# Single substitutions in a nanobody designed against an archaeal protein

The target was the dinitrogenase iron-molybdenum cofactor biosynthesis domain-containing protein from Candidatus Bathyarchaeota archaeon.

Target sequence: MVVDISLLLDDVDASIQRRLPTGSVYASTLQAILLKKVDHVKHFLSFILREGCGKKMSRIKIAIPTKGDQGLEDYISDVFSRAEKFTVVDVEDGSIIKVKVVDNPAKTYEHGAGPIVVNMLTDMGVTAVGSKMFGVGVSALLEHNGIKMFNLESKTTVKEAVQKIIKSIQSYK

Starting nanobody (VHH), numbered sequentially along the chain: QVQLVESGGGLVQAEGSLRLSCLVSGDIDDPNAMGWYRQAPGKQREFVARINVDGSTNYADSVRGRFTISKDNSKKTLYLQMGSLQPEDTAVYYCRLYSDDDYWGQGTQVTVSS

The predicted pose of the binder on its target:
Amino acid sequence: MVVDISLLLDDVDASIQRRLPTGSVYASTLQAILLKKVDHVKHFLSFILREGCGKKMSRIKIAIPTKGDQGLEDYISDVFSRAEKFTVVDVEDGSIIKVKVVDNPAKTYEHGAGPIVVNMLTDMGVTAVGSKMFGVGVSALLEHNGIKMFNLESKTTVKEAVQKIIKSIQSYK
Amino acid sequence: QVQLVESGGGLVQAEGSLRLSCLVSGDIDDPNAMGWYRQAPGKQREFVARINVDGSTNYADSVRGRFTISKDNSKKTLYLQMGSLQPEDTAVYYCRLYSDDDYWGQGTQVTVSS
């Protein structure tokens, strides 16, 4: 029996494959078991070419709701699903390597903002969000899509938020 | 639309110094980290140094203390000041812009003679 390892590796890398046309991650119990077994022997060729041969690089994408476009110096928004913007921060090995501000397509919606925001963040490859609070409905959607939620205090800058989230991920085995 | 052009490579004697430059042309809408990589003949490309969006820096162990990365935003130029050069530093040096598409320069040769 021949197993197509390239297809399994593509499924594992979906959170980092927005650059590869090979699709999306579909979470299932059986697929999760296969991904664990493949993870011990896989190499990320595209990331290897960027960071060197034979080494997997840890990269996460964090979204913070913001009102403006001040990047790392901006403050978190008081609202999540109807925030004016999201400041999306790429982190590699604990270092901030990219900052991008995107408009929130759902900022004016009276209803249904949560699903739209979660779909956007999932499509961007976001795996963590920080906010002052999360509504019950959007929390369930974020959890379903494997996006970790971190609660933040008022008057937190994006930089502070990202640093707190990095510390939380690193301290959690 | 974005292009990276390295310069400042050349032949230098051991213990010498060089300063590499990487000129960024085109429009960059978002803040991104930038870095240097190198590739010696027959070897894989390896990380040398990075300057992050928050201004912090990272270095490979083999160059720490000898190399300094910096940038000048007004000139759109990334620098690598290389000191105490050794023959093992001989490589093609590449500039990288850390974006979703990742941009690389075409490289500049550094040759360190013994």

All structures and outcomes described here were computed rather than measured, and real binding may differ.

## 1. Tyrosine in place of Asn32

With tyrosine in place of Asn32 in the binder's CDR1, predicted binding came out weaker than for the starting design. Both side chains lay against target Lys98, so the ring found no new partner. The binder also shifted, possibly to accommodate the added bulk.

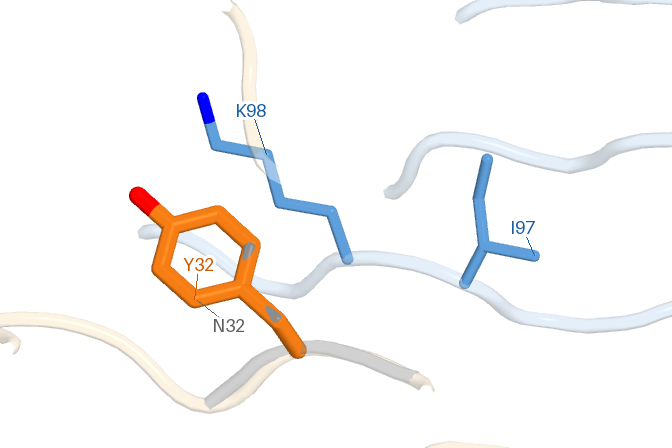
Tyrosine (orange) in place of Asn32 (gray), with target Ile97 and Lys98 (blue) and the old binder overlaid on the new pose. Dashes in these pictures mark polar contacts in a single prediction; the text goes by what most predictions agree on, which may be fewer bonds.

## 2. Tryptophan in place of Tyr98

Tryptophan in place of Tyr98, in CDR3, yielded a tighter predicted binder than the starting design. Both rings rested on target Ile97, but the broader indole may have covered this hydrophobic side chain better. Binder Arg50 also gained a salt bridge to target Glu92. The substitution was carried forward.

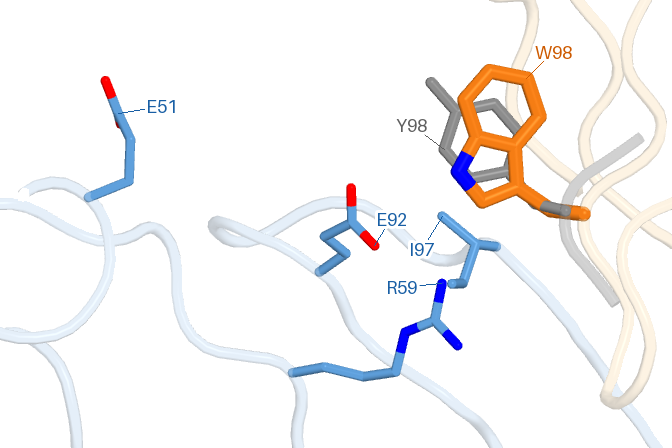
Tryptophan in place of Tyr98, with target Glu51, Arg59, Glu92 and Ile97.

## 3. Leucine in place of Asp100

Versus the best design so far, the variant with leucine in place of Asp100 in CDR3 was predicted to be the weaker binder. Aspartate had formed a salt bridge with target Lys98, which leucine only grazed. That loss apparently outweighed any relief from removing a negative charge near target Asp90.

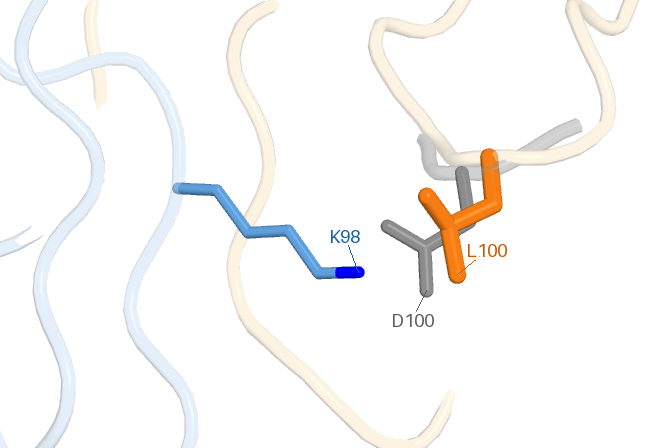
Leucine in place of Asp100, with target Lys98.

## 4. Serine in place of Asp54

With serine in place of Asp54 in CDR2, computed binding came out far weaker than for the best design so far. Aspartate had only brushed target Leu72, Ile96 and Lys159, yet the variant could not be placed reliably on the target. Such light contacts did not explain so large a loss.

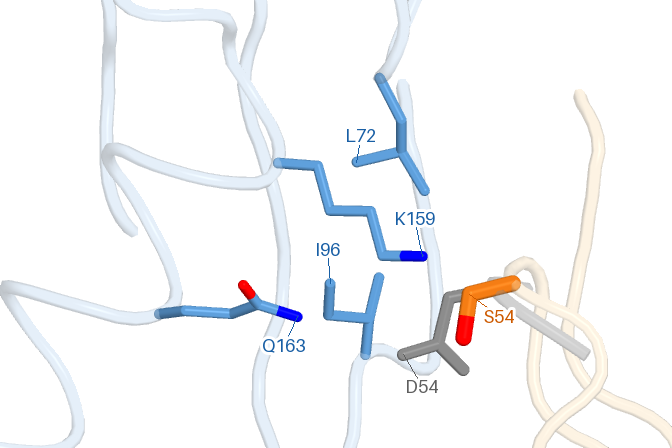
Serine in place of Asp54, overlaid on the earlier pose, with target Leu72, Ile96, Lys159 and Gln163.

## 5. Glutamate in place of Asp54

Glutamate in place of Asp54 yielded a looser predicted binder than the best design so far. The longer side chain kept the charge and, where aspartate had made only glancing contacts, lay against target Ile96 and hydrogen-bonded to its backbone. These apparent gains left the decline unexplained.

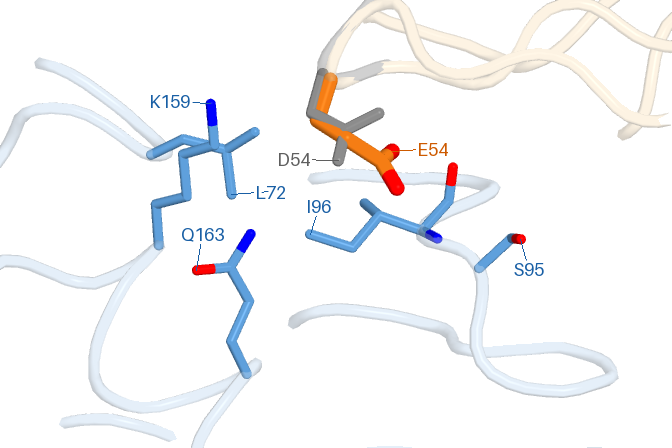
Glutamate in place of Asp54, with target Leu72, Ser95, Ile96, Lys159 and Gln163.

## 6. Arginine in place of Val53

Against the best design so far, the variant with arginine in place of Val53 in CDR2 was expected to be much the weaker binder. Valine had nestled along the target strand from Ile96 to Val99, with a main-chain hydrogen bond to Ile96. Arginine gave no dependable binding pose, suggesting that a long, charged side chain suited this largely hydrophobic site poorly.

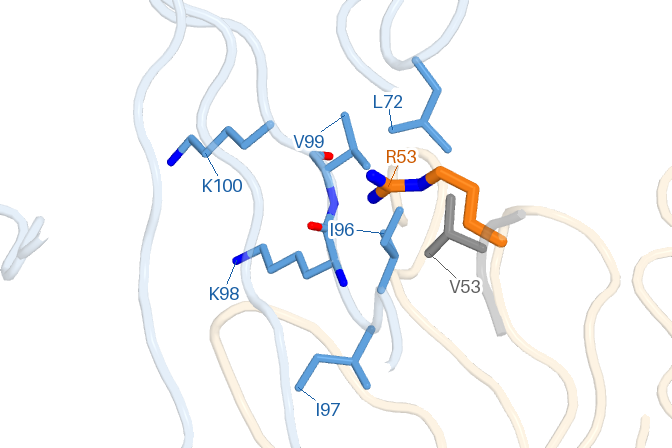
Arginine in place of Val53, overlaid on the earlier pose, with target Leu72 and Ile96 through Lys100.

## 7. Phenylalanine in place of Asp30

With phenylalanine in place of Asp30 in CDR1, modelled binding came out weaker than for the best design so far. Aspartate had rested against target Lys100, whereas phenylalanine merely skimmed target Val99. The ring seemingly found little hydrophobic surface to cover.

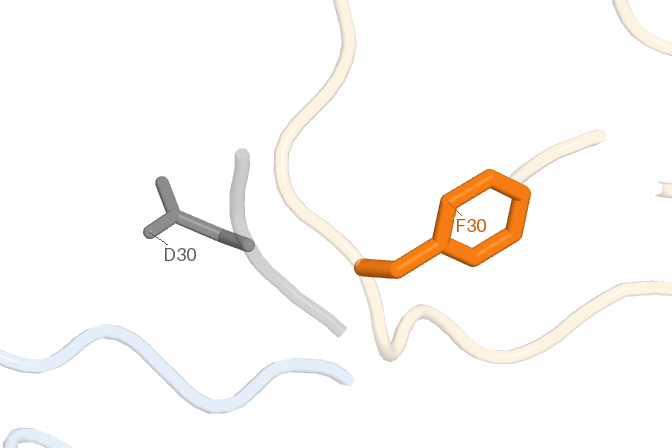
Phenylalanine in place of Asp30, with the old binder overlaid on the new pose.

## 8. Glycine in place of Asp30

Glycine in place of Asp30 yielded a tighter predicted binder than the best design so far. Like phenylalanine, it gave up the contact with target Lys100 and scarcely reached target Val99. However, binder Asp29 gained salt bridges to target Lys98 and Lys100, and binder Asp100 paired with target Lys61. Glycine's backbone freedom may have let the neighbouring aspartate turn toward the lysines. The substitution was carried forward alongside Trp98.

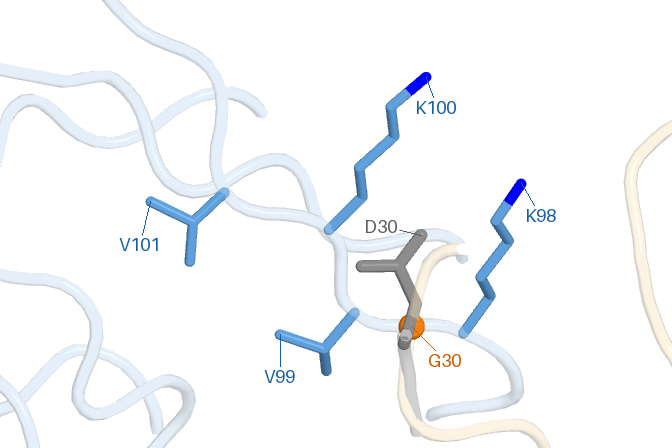
Glycine in place of Asp30, with target Lys98, Val99, Lys100 and Val101.

## 9. Tyrosine in place of Asn32, with Gly30 present

Versus the best design so far, the variant with tyrosine in place of Asn32 was predicted to bind far more weakly. Asparagine had lightly touched target Ile97 and Lys98. Tyrosine pressed against that lysine, which lost its salt bridge to binder Asp29. The starting design had lacked this bridge, perhaps explaining why the same substitution cost less there.

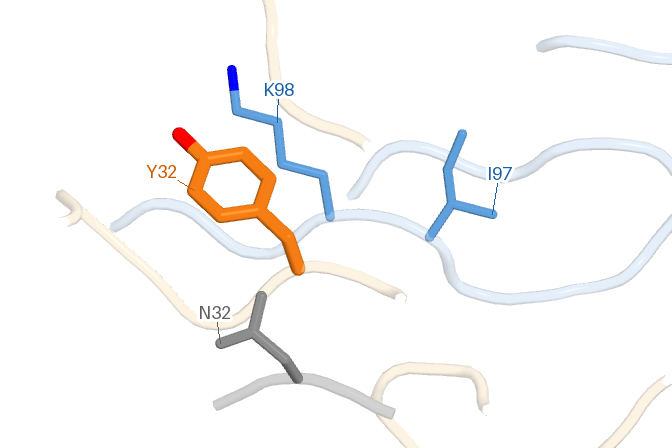
Tyrosine in place of Asn32, with target Ile97 and Lys98.

## 10. Leucine in place of Asn32

With leucine in place of Asn32, predicted binding came out weaker than for the best design so far. Leucine made fuller contact with target Lys98 than asparagine had, but binder Asp29 lost its salt bridge to that lysine, as did binder Asp100 to target Lys61. Nonpolar packing appeared a poor exchange for charge pairing.

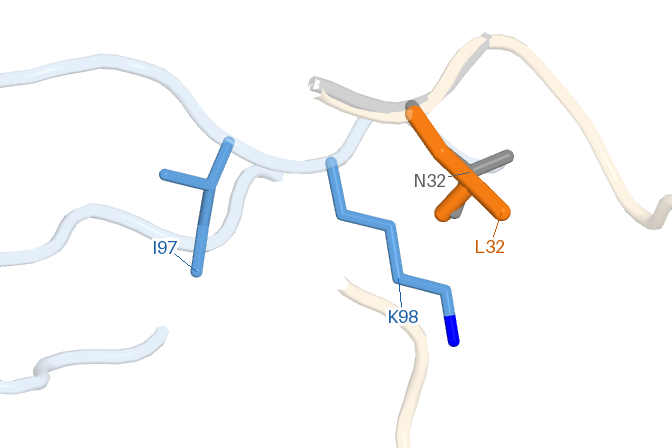
Leucine in place of Asn32, with target Ile97 and Lys98.

## 11. Serine in place of Ala33

Serine in place of Ala33, in CDR1, yielded a much looser modelled binder than the best design so far. It kept alanine's packing and main-chain hydrogen bond with target Ile97 and added a hydrogen bond to the backbone of target Ile96. The contacts did not account for the loss, although burying a hydroxyl can cost more than its hydrogen bond repays.

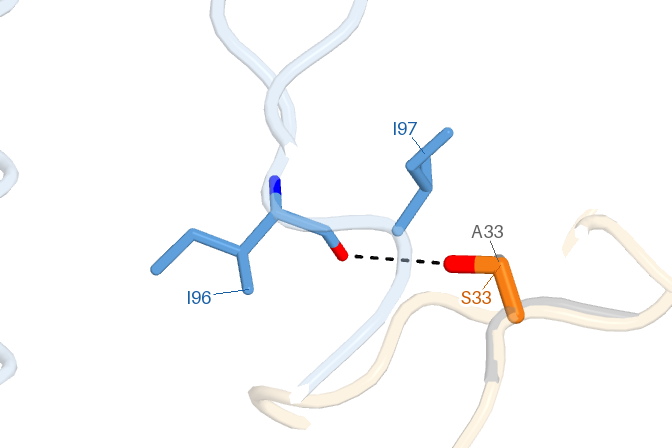
Serine in place of Ala33, with target Ile96 and Ile97.

## 12. Methionine in place of Val53

Compared with the best design so far, the variant with methionine in place of Val53 was expected to bind far more weakly. Methionine stayed on the target strand but lacked the packing that valine now had with target Leu72. Binder Pro31 also lost its packing and main-chain hydrogen bond with target Val99, suggesting that the longer side chain disturbed the seating of CDR1.

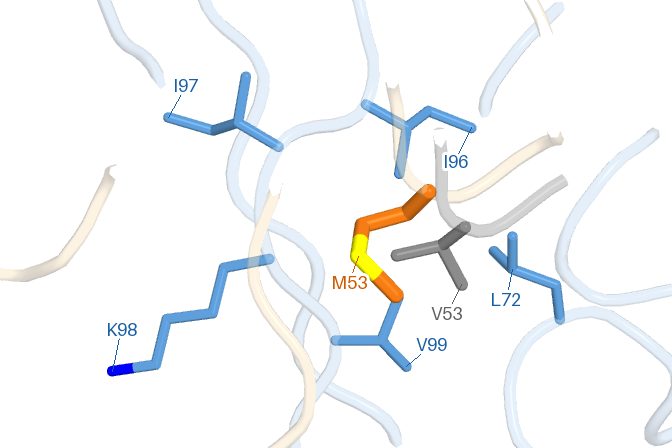
Methionine in place of Val53, with target Leu72 and Ile96 through Val99.

## 13. Phenylalanine in place of Asn32

With phenylalanine in place of Asn32, computed binding came out far weaker than for the best design so far. The ring leaned on target Lys98, which asparagine had only brushed, and that lysine again lost its bridge to binder Asp29. Binder Trp98 also came away from target Ile97. Since phenylalanine lacks tyrosine's hydroxyl, bulk was the likelier shared problem.

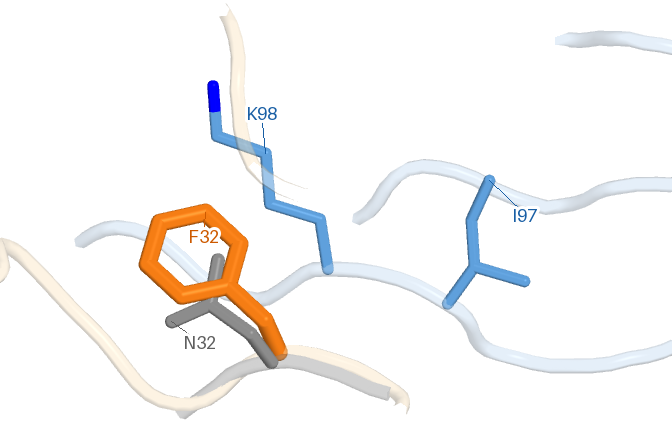
Phenylalanine in place of Asn32, with target Ile97 and Lys98.

## 14. Tyrosine in place of Val53

Tyrosine in place of Val53 yielded a far looser predicted binder than the best design so far. It kept valine's partners, including target Leu72, but the binder moved. New contacts with target Glu92 and Ser95 apparently failed to offset the losses in CDR1, where Pro31 lost its hold on target Val99 and Asp29 its salt bridge to target Lys100.

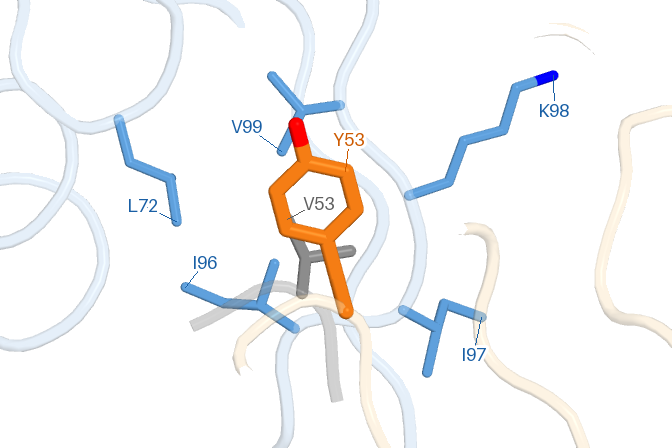
Tyrosine in place of Val53, with target Leu72 and Ile96 through Val99.

## 15. Leucine in place of Ser99

Versus the best design so far, the variant with leucine in place of Ser99 in CDR3 was predicted to be the weaker binder. Both residues hydrogen-bonded to target Arg59 through their backbone. Leucine added hydrophobic surface without gaining a partner, but the unchanged contact offered no clear explanation.

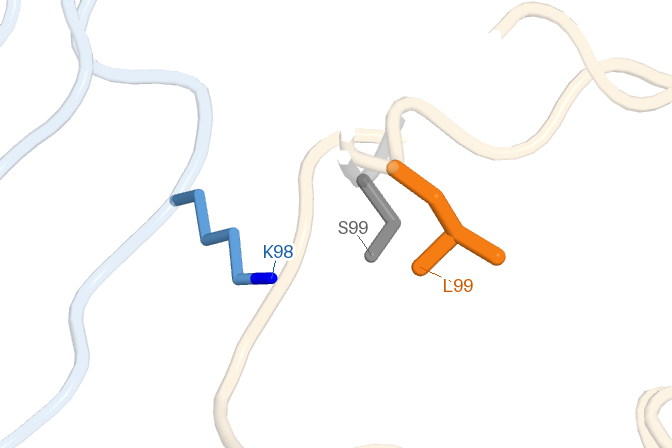
Leucine in place of Ser99, with target Lys98.

## 16. Leucine in place of Val53

With leucine in place of Val53, modelled binding came out far weaker than for the best design so far. Leucine kept valine's contacts along the target strand but not its packing with target Leu72, and binder Pro31 no longer rested on target Val99. Even this conservative change seemed to upset the fit, implying that shape mattered as well as hydrophobicity.

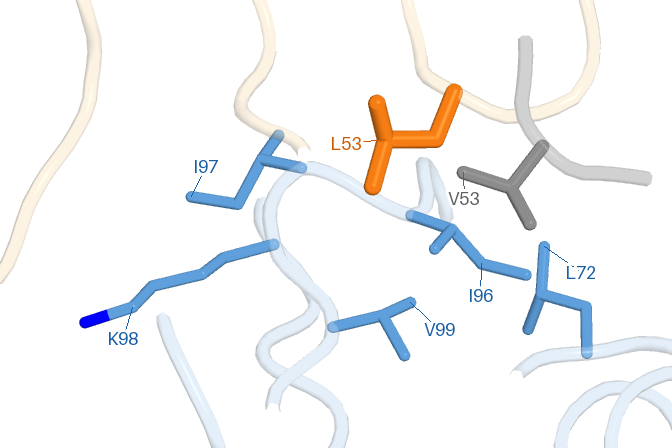
Leucine in place of Val53, with target Leu72 and Ile96 through Val99.

## 17. Phenylalanine in place of Asp100

Phenylalanine in place of Asp100 yielded a much looser predicted binder than the best design so far. Aspartate had formed salt bridges with target Lys61 and Lys98, whereas the ring made no persistent contact with the target. As with leucine here, losing the negative charge was the likely cause.

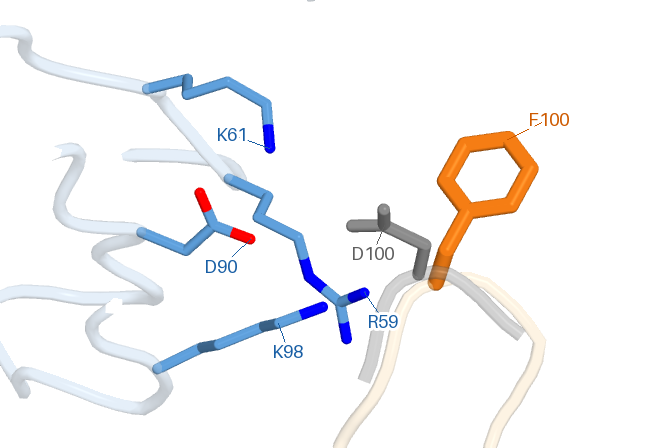
Phenylalanine in place of Asp100, with target Arg59, Lys61, Asp90 and Lys98.

## The best design and what the predictions favored

The best design carried tryptophan in place of Tyr98 and glycine in place of Asp30. Its interface was modelled with confidence, and its predicted binding was far stronger than that of the starting design.

Final sequence: QVQLVESGGGLVQAEGSLRLSCLVSGDIDGPNAMGWYRQAPGKQREFVARINVDGSTNYADSVRGRFTISKDNSKKTLYLQMGSLQPEDTAVYYCRLWSDDDYWGQGTQVTVSS

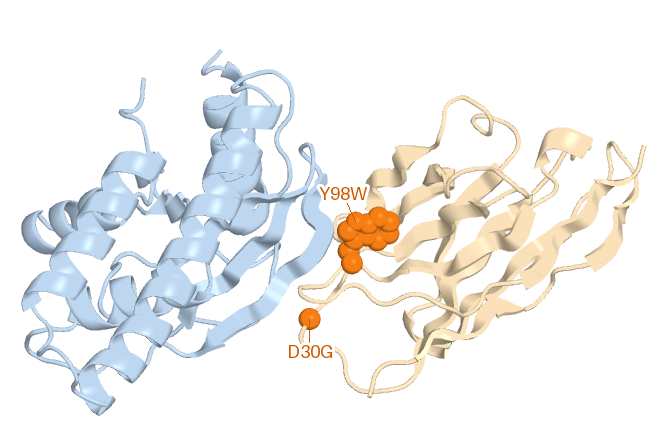
The final complex, with the target in pale blue, the binder in pale orange and the substituted positions as orange spheres.

The predictions favored a binder held along the target strand from Ile96 to Val99 by main-chain hydrogen bonds from binder Pro31, Ala33 and Val53. Compact nonpolar side chains did best at binder positions 33 and 53, and the broad ring of Trp98 suited target Ile97. Around this core, the predictions favored complementary charges: binder Asp29 with target Lys98 and Lys100, binder Asp100 with target Lys61 and Lys98, and binder Arg50 with target Glu92. Glycine at binder position 30 and asparagine at 32 appeared to leave room for the Asp29 pairings.

The changes to avoid in the binder, according to these predictions, were bulky residues at 30 or 32, side chains larger than valine at 53, serine at 33, hydrophobic residues at 99 or 100, and serine or glutamate in place of Asp54. Added local contact was generally disfavored when it came at the expense of the salt bridges or the main-chain pairing.